The target is a bacterial methylated-DNA--[protein]-cysteine S-methyltransferase, or one domain of it, from a family associated with DNA alkylation repair. Its site spans helices and adjoining loops, and mixes aromatic and small hydrophobic side chains with several arginines.

Target sequence: MDREQFYREIYDIVRAIPPGRVATYGQIASLAGRPLCSRMVGQALHRAPASSRLPCHRVVNSQGRTVPAWPEQKILLENEDVAFRSNGHVDMRRSRWNPETE

Starting nanobody (VHH): EVQLVESGGGLVQAGGSLRLSCAASGFTVSDNWMGWYRQAPGKQRVVVASIIAGGRTSYANSVKGRFTISRDNAKNTVYLQMNSLKPEDTAVYYCARIIFDPDSETESWGQGTQVTVSS

Co-folded model of the target and the binder:
């Protein structure tokens, strides 16, 4: 799988995250067939075409941390009823996407 | 090595304008999400504006309609045009690369540029 195919797989997976759910970089890497490449998921999101309208706001790290320099991400997630813990991270127990049941 | 150098700050009267510049080296600005932050004395550093690699922009509510983030890809530089400045905008302004990365926070900060708005 070359880099462009891997990016397209990542974009398809991200597009599939339901409203009100989040996925981690590692989870997306595993679903795209390269479980050790979670950093490449971030690279793909950096390059996502604006026209694709991908729900990048639904991607958080394993601790539920949002992108630090993107304040609208939390607002978008809260509008989808995603709960946040007092430390500012997503409540992953409540909101993590399970693609096998959802 | 990644470096970000902010400039363009200064003293300005309320209602005035300034344009801040962030010259980047070690990476391509147009391939990255970039942001401007500010830190007032005794306060936390907060995000002011961001621009994604595809060009879409985002603003803090307190600056919407007054500030504009932009970039010049040929100069590898990000700008913050600040209009209708208020005393509340007084702060040190920083730019940063916004990183989608499972392991890191904002990658690096420059020295910043002081903006002081007198009433």
């Amino acid at each position: 799988m070359d880099r462009e195919q891997f990016y397209r797989e990542i974009y398809d997976i991200v597009r599939a995250i339901p409203p009100g759910r989040v996925a981690t970089y590692g989870q997306i890497a595993s679903l795209a067939g390269r479980p050790l490449c979670s950093r490449m998921v971030g690279q793909a999101l950096h390059r996502a075409p604006a026209s694709s309208r991908l729900p990048c706001h639904r991607v958080v790290n394993s601790q539920g941390r949002t992108v630090p320099a993107w304040p609208e991400q939390k607002i978008l997630l809260e509008n989808e009823d995603v709960a946040f813990r007092s430390n500012g991270h997503v409540d992953m127990r409540r909101s993590r996407w399970n693609p096998e049941t959802e | 090595e990644v470096q970000l150098v902010e400039s363009g700050g200064g003293l300005v009267q309320a209602g005035g304008s300034l344009r801040l510049s962030c010259a980047a080296s070690g990476f391509t600005v147009s391939d990255n999400w970039m942001g401007w932050y500010r830190q007032a004395p005794g306060k936390q550093r907060v995000v002011v504006a961001s621009i994604i690699a595809g060009g879409r922009t985002s603003y803090a509510n307190s600056v919407k309609g007054r500030f504009t983030i932009s970039r010049d890809n040929a100069k590898n530089t990000v700008y913050l045009q600040m209009n209708s400045l208020k005393p509340e905008d007084t702060a040190v302004y920083y730019c940063a690369r916004i990183i989608f990365d499972p392991d890191s926070e904002t990658e690096s900060w420059g020295q910043g540029t002081q903006v002081t708005v007198s009433s």

Numbering is sequential along each chain and follows no antibody scheme. All structures and outcomes are computed, and none has been confirmed by experiment.

Initially, the binder's CDR3 supplies most contacts: Phe100 lies among target Tyr25, Gly42, Leu45, His46, Val67 and Trp70, while nearby acidic residues pair with target Arg39 and Arg65. In CDR1, binder Trp33 rests against target His46 and Trp70. Each candidate mutates the incumbent, the best binder so far.

## Candidate 1: I52T/A53S

In CDR2, binder Ile52 has no lasting contact and Ala53 grazes target His46. The I52T/A53S variant is kept, with better predicted binding than the start. Ser53 hydrogen-bonds to the backbone of target His46, and binder Asp31 gains a salt bridge to target Arg47. The serine hydroxyl may explain the gain, although neither mutation is tested alone.

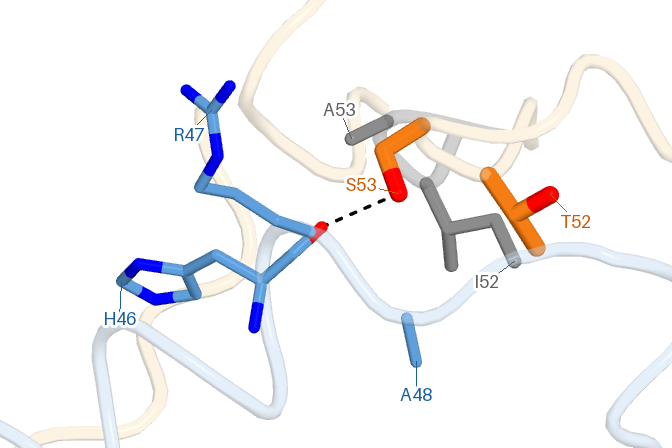
A53S and I52T near target His46, Arg47 and Ala48, with old side chains gray, new ones orange and target residues blue. Each close-up shows one of several predicted models, with close polar atoms joined by dashes; some don't hold up in repeat predictions, and the text doesn't count them.

## Candidate 2: D31K/W33S/S53D

Binder Asp31 pairs with target Arg47, Trp33 contacts target Trp70, and Ser53 bonds to the target His46 backbone. Carrying D31K/W33S/S53D, the nanobody is predicted to bind far worse than the incumbent, which stays. No reliable pose emerges. Charge reversal beside an arginine and loss of an aromatic surface are both plausible causes.

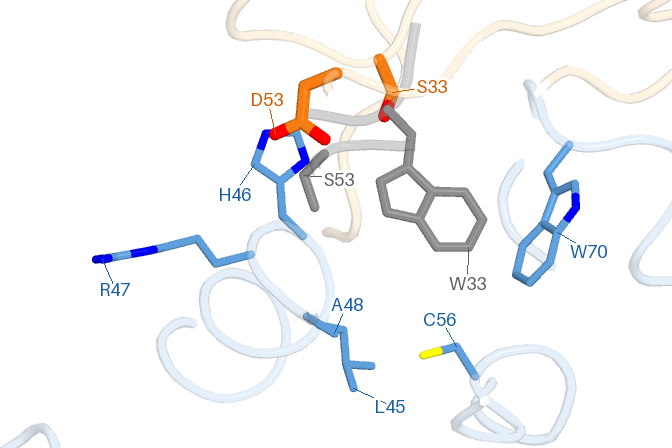
W33S and S53D near target His46, Arg47 and Trp70.

## Candidate 3: I98W/S104F

In CDR3, binder Ile98 lies against target Ala69 and Trp70, while Ser104 skims target Arg65 and Pro68. The I98W/S104F variant is expected to show much weaker binding and is discarded. It cannot be placed confidently, perhaps because two large rings together crowd the loop.

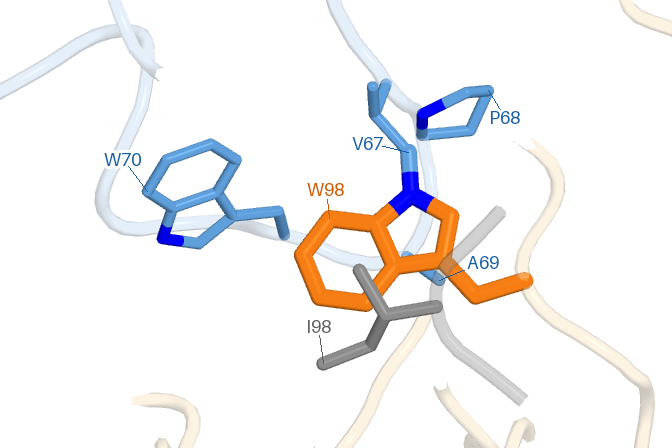
I98W beside target Val67, Pro68, Ala69 and Trp70.

## Candidate 4: N32D/I98V/E107Y

Binder Asn32 in CDR1 just reaches target His46. In CDR3, Ile98 contacts target Ala69 and Trp70, and Glu107 brushes target Pro68 and Ala69. The N32D/I98V/E107Y variant becomes the incumbent, with far better predicted binding.

The pose shifts, and Asp32 hydrogen-bonds to target His46 and forms a salt bridge with target Arg47, replacing that of binder Asp31. Val98 still contacts target Ala69, while Tyr107 has no stable partner. An acid plausibly suits this histidine and arginine patch, but the gain belongs to the mutations jointly.

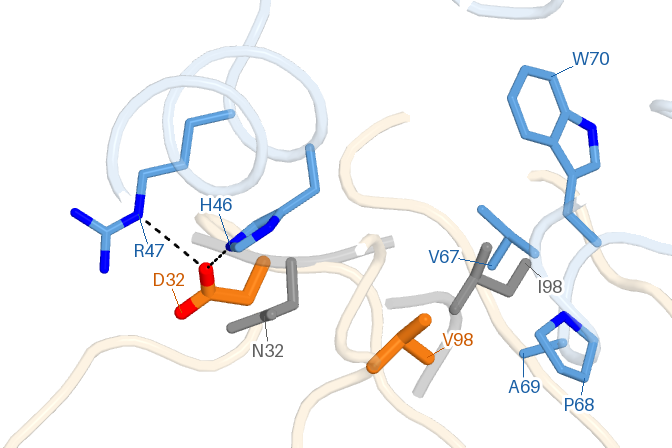
I98V and N32D with target His46, Arg47, Ala69 and Trp70.

## Candidate 5: S50L

Binder Ser50 in CDR2 sits against target Ala69 and hydrogen-bonds to its backbone. With S50L, the nanobody is predicted to bind far worse, and the mutation is dropped. No dependable pose remains, suggesting that leucine is too large for this close approach.

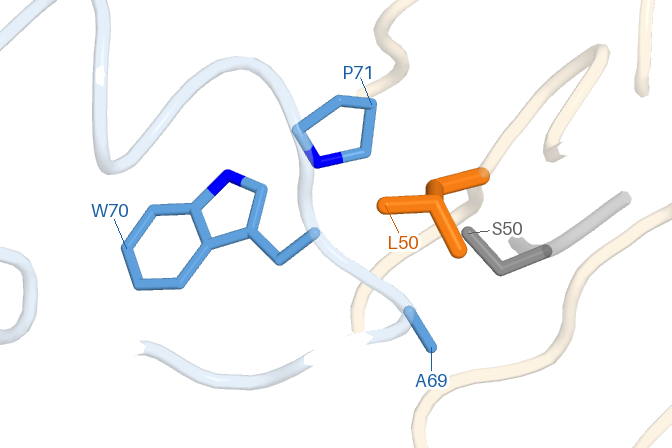
S50L beside target Ala69, Trp70 and Pro71.

## Candidate 6: Y107D

Binder Tyr107 makes no persistent target contact. The Y107D variant is expected to show weaker binding, so tyrosine stays. Asp107 also lacks a partner. Binder Glu105 loses a hydrogen bond to target Gln43, while the Val98 backbone gains one to target His46. These contacts do not clearly explain the decline.

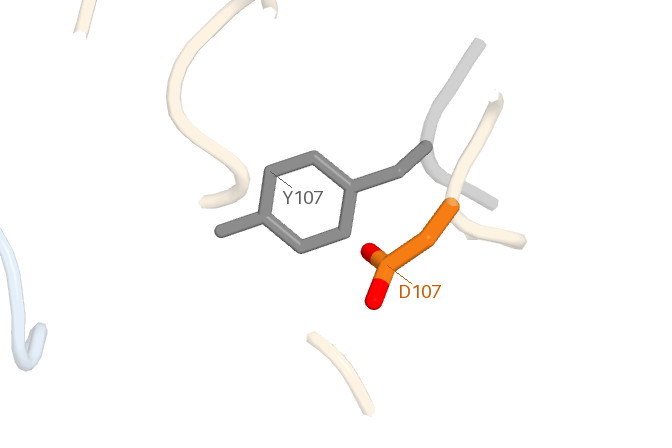
Y107D, with no target residue close enough to draw.

## Candidate 7: S50P/V98T

Binder Ser50 and Val98 both touch target Ala69, the serine also bonding to its backbone. The S50P/V98T variant is dropped, with far worse predicted binding. Its placement is uncertain. Proline may distort the start of CDR2, and threonine may be too polar for a hydrophobic contact.

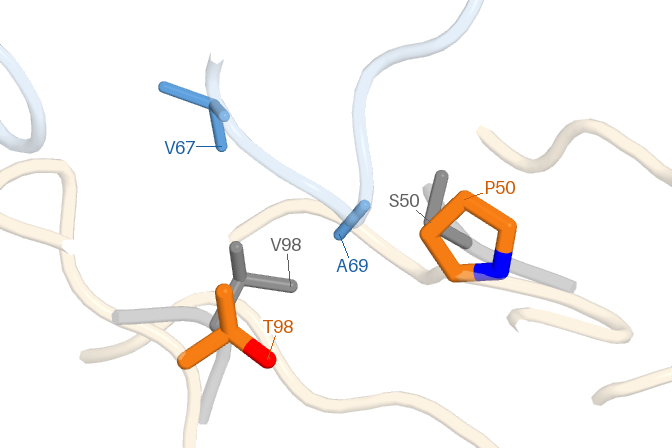
V98T and S50P near target Val67 and Ala69.

## Candidate 8: V98I/Y107E

Binder Val98, against target Ala69, and Tyr107, without a steady contact, revert to their starting residues. Carrying V98I/Y107E, the nanobody is predicted to bind far worse and is set aside. Ile98 still meets target Ala69, but binder Asp32, Ser58 and Glu105 lose contacts with target His46, Pro71 and Gln43, respectively. N32D alone therefore does not reproduce the gain of candidate 4, and the reverted pair probably acts indirectly.

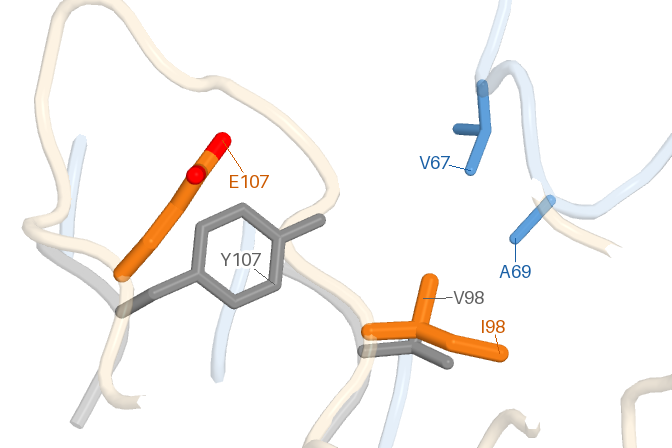
V98I and Y107E, with target Val67 and Ala69.

## Candidate 9: S50V

Valine replaces binder Ser50, removing the hydroxyl that bonds to the target Ala69 backbone. The S50V variant is expected to bind on par with the incumbent, which is retained. Val50 still rests on target Ala69, and the bonds around target His46 rearrange. The serine's hydrogen bond thus appears dispensable if the replacement is compact.

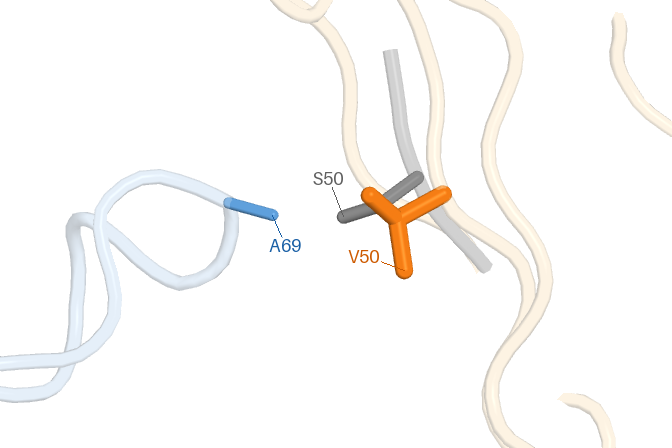
S50V beside target Ala69.

## Candidate 10: W33S/F100K/D101Y

Binder Trp33 and Phe100 both contact target His46 and Trp70. Phe100 also covers target Leu45, Val67 and Tyr25, the last shared with binder Asp101. The W33S/F100K/D101Y variant is rejected, with far worse predicted binding. No credible pose is found, possibly because two central rings disappear and a charge enters a largely hydrophobic patch.

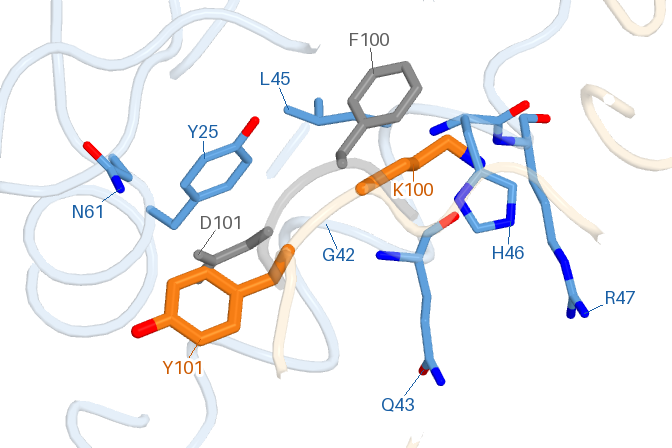
F100K and D101Y laid onto the earlier design's pose, near target Tyr25, Leu45 and His46.

## Candidate 11: S53Y/R56Y/I99L

The replaced binder residues make only glancing contacts: Ser53 with target His46 and Ala48, Arg56 with target Trp70, and Ile99 with target Val67. Carrying S53Y/R56Y/I99L, the nanobody is predicted to bind worse and is not kept. In a shifted pose, Tyr53 meets target His46 and Arg47, Tyr56 meets target Ala50 and Trp70, and Leu99 has no steady partner. Binder Asp32 loses its hydrogen bond and salt bridge, which the added CDR2 packing apparently fails to offset.

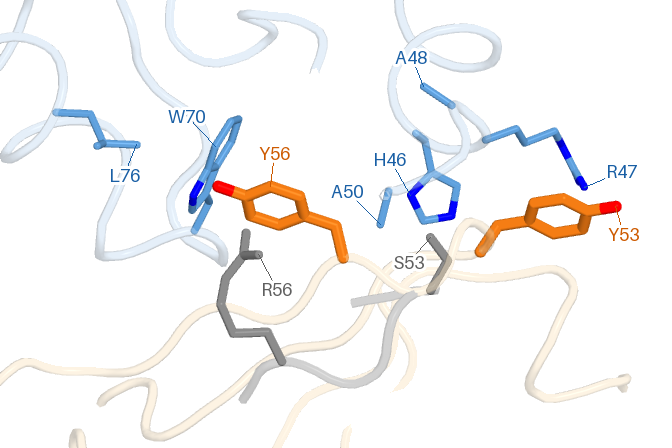
S53Y and R56Y near target His46, Arg47, Ala50 and Trp70.

## Candidate 12: S58T/V98W/S104R

Binder Ser58 in CDR2 touches target Pro71 and hydrogen-bonds to target Glu72. Val98 contacts target Ala69, and Ser104 contacts target Arg39. The S58T/V98W/S104R variant is expected to show weaker binding and is discarded. The pose moves: Thr58 meets target Trp70, Trp98 spans target Val67 to Ala69, and Arg104 grazes target Arg65. Tryptophan can therefore fit at position 98, and the cost may lie in the polar contacts lost at binder positions 58 and 32.

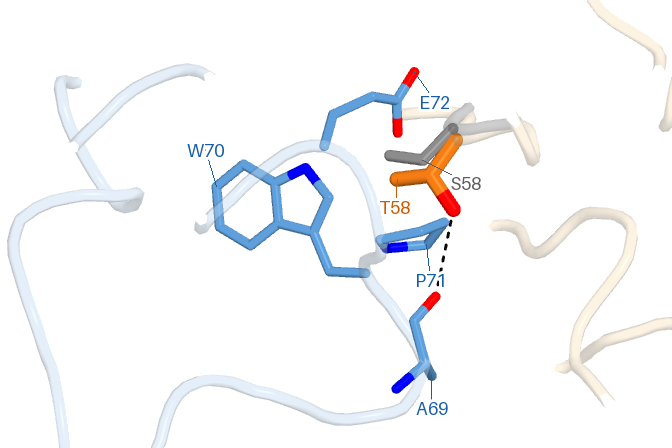
S58T near target Trp70, Pro71 and Glu72, with the old binder laid onto the new pose.

## Candidate 13: S104T

Binder Ser104, lying against target Arg39, gains a methyl group. The S104T variant becomes the incumbent, with far better predicted binding.

Thr104 only brushes target Arg65, but the pose shifts. Binder Trp33 gains target Val67 and Ala69, and framework Val47 reaches target Pro71. Binder Asp32 gives up its bonds to target His46 and Arg47, so these are not essential in every pose. The branched threonine may favor a CDR3 shape that improves packing elsewhere, since its own contact explains little.

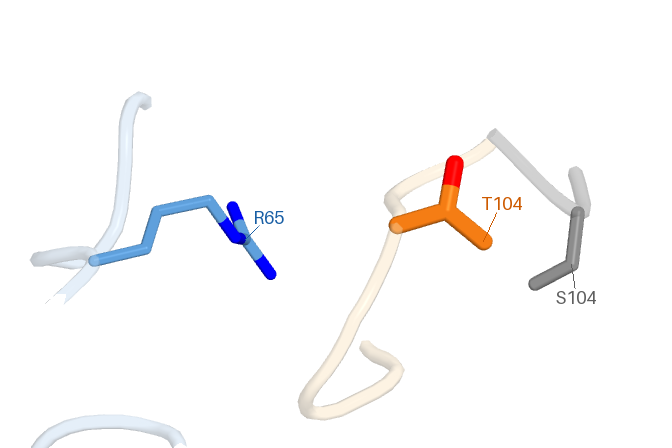
S104T near target Arg65, with the old binder laid onto the new pose.

## Candidate 14: D31W/S50R

Binder Asp31 now lightly touches target His46 and Arg47, while Ser50 bonds to the target Ala69 backbone. Carrying D31W/S50R, the nanobody is predicted to bind far worse and is dropped. It has no reliable pose. Crowding by arginine would agree with the S50L result, although the tryptophan may contribute.

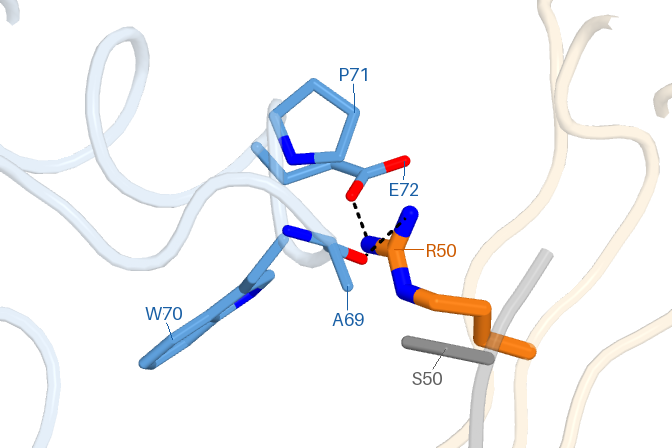
S50R near target Ala69, Trp70, Pro71 and Glu72.

## Candidate 15: S58A/E105D

Binder Ser58 contacts target Trp70 and Pro71 and bonds to both backbone and side chain of target Glu72. In CDR3, Glu105 rests on target Pro68. The S58A/E105D variant is expected to show much weaker binding and is rejected. Ala58 retains only target Trp70, and binder Trp33, Ser53 and Val98 also lose contacts. A new salt bridge from Asp105 to target Arg65 apparently cannot compensate.

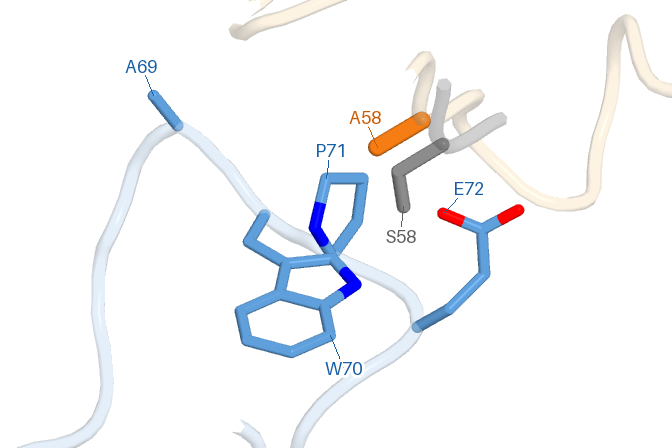
S58A beside target Trp70, Pro71 and Glu72.

## Candidate 16: G54N/F100Y

Binder Gly54 in CDR2 forms backbone-to-backbone hydrogen bonds with target His46 and Ala50, and Phe100 covers target Tyr25, Gly42 and Val67. The G54N/F100Y variant is dropped, with far worse predicted binding. Asn54 bonds instead to the target Ala48 backbone, Tyr100 merely skims target Arg39 and Gln43, and binder Thr52 and Ser53 lose bonds to target His46. Either a disturbed CDR2 turn or a hydroxyl in the hydrophobic patch could be responsible.

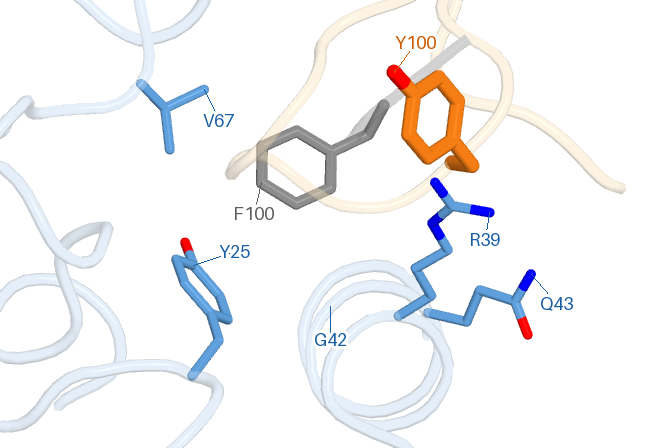
F100Y among target Tyr25, Arg39, Gly42, Gln43 and Val67.

## Candidate 17: F100I

Isoleucine replaces binder Phe100, whose ring lies on target Tyr25, Gly42 and Val67. Carrying F100I, the nanobody is predicted to bind like the incumbent, which stays. Ile100 contacts target His46 and Val67, and binder Glu105 gains a salt bridge to target Arg65. Hydrophobicity seems more important here than aromaticity.

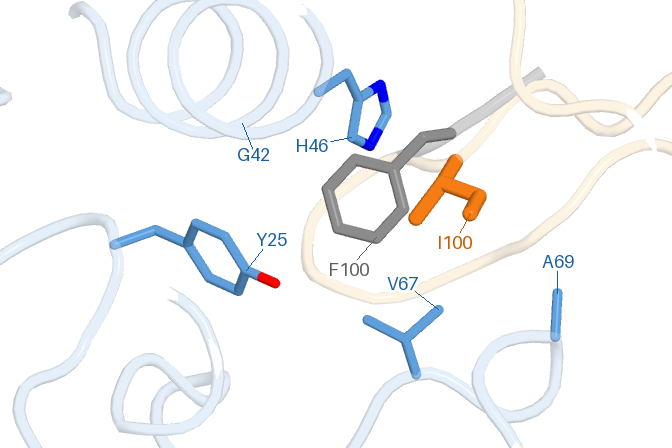
F100I among target Tyr25, Gly42, His46 and Val67.

## Candidate 18: S58A

This mutation removes only the hydroxyl of binder Ser58, which bonds to target Glu72. The S58A variant is expected to show weaker binding, so serine stays. Ala58 keeps target Trp70 but loses target Pro71 and Glu72, supporting a role for the hydroxyl. The decline is smaller than in candidate 15, suggesting that E105D adds a cost there.

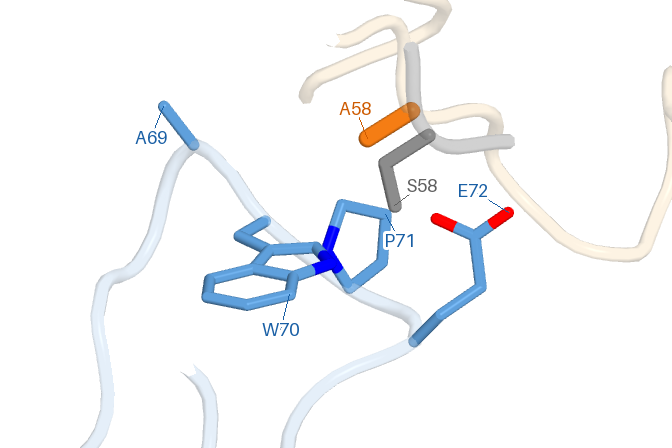
S58A near target Ala69, Trp70, Pro71 and Glu72.

## Candidate 19: G54I/T57D

Binder Gly54 bonds to the backbones of target His46 and Ala50, while Thr57 grazes target Glu72. The G54I/T57D variant is dropped, with far worse predicted binding. Ile54 lies along target Arg47 to Ala50 without those bonds, and binder Thr52 and Ser53 again lose bonds to target His46. As in candidate 16, a side chain at position 54 may displace the turn. Asp57 stays near target Glu72 and could also repel it.

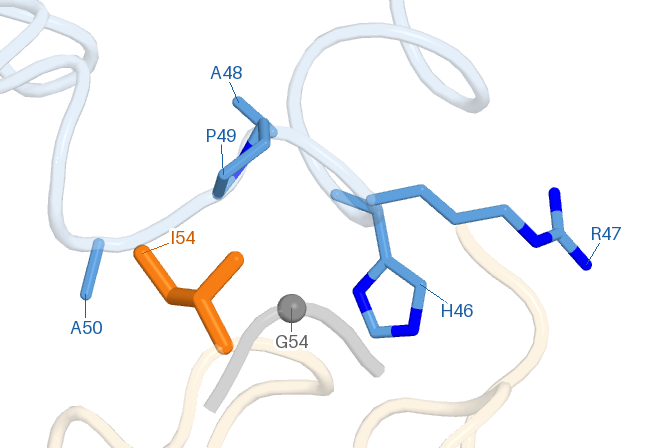
G54I beside target His46, Arg47, Ala48, Pro49 and Ala50.

## Final design and target preferences

The best design is candidate 13, which carries N32D/I52T/A53S/I98V/S104T/E107Y. It has a confidently modelled interface and is predicted to bind far better than the start.

Final sequence: EVQLVESGGGLVQAGGSLRLSCAASGFTVSDDWMGWYRQAPGKQRVVVASITSGGRTSYANSVKGRFTISRDNAKNTVYLQMNSLKPEDTAVYYCARVIFDPDTETYSWGQGTQVTVSS

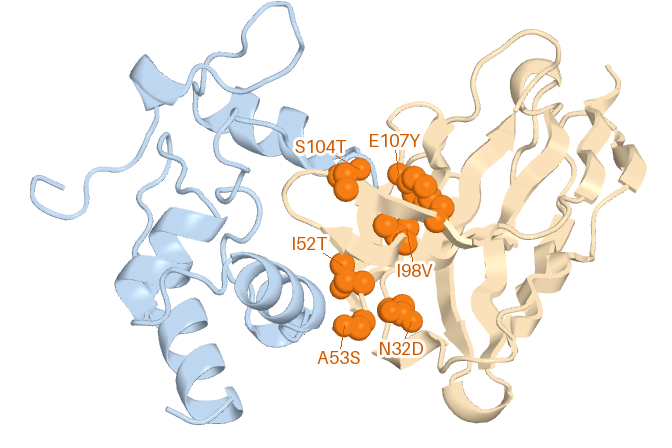
The final complex, with the target pale blue, the binder pale orange and side chains that differ from the start as orange spheres.

The predictions favor small CDR2 residues that can approach and hydrogen-bond to the target backbone. Binder Thr52, Ser53 and Gly54 engage target His46, Ser58 engages target Glu72, and Ser50, where valine is tolerated, meets target Ala69.

They also favor a hydrophobic center, with binder Trp33 across target His46, Val67, Ala69 and Trp70, Val98 on target Ala69, and phenylalanine or isoleucine at binder position 100. Binder Pro102 covers target Tyr25, while binder Asp101 and Lys64 form salt bridges with target Arg39 and Glu72, respectively. Binder Thr104 and Tyr107 are preferred despite little direct contact.

The predictions disfavor leucine at binder position 50, loss of the hydroxyl at 58 and an acid at 107. On the weaker evidence of combined mutations, they also argue against replacing Gly54, shrinking Trp33, placing proline or arginine at 50, or adding polarity at 100.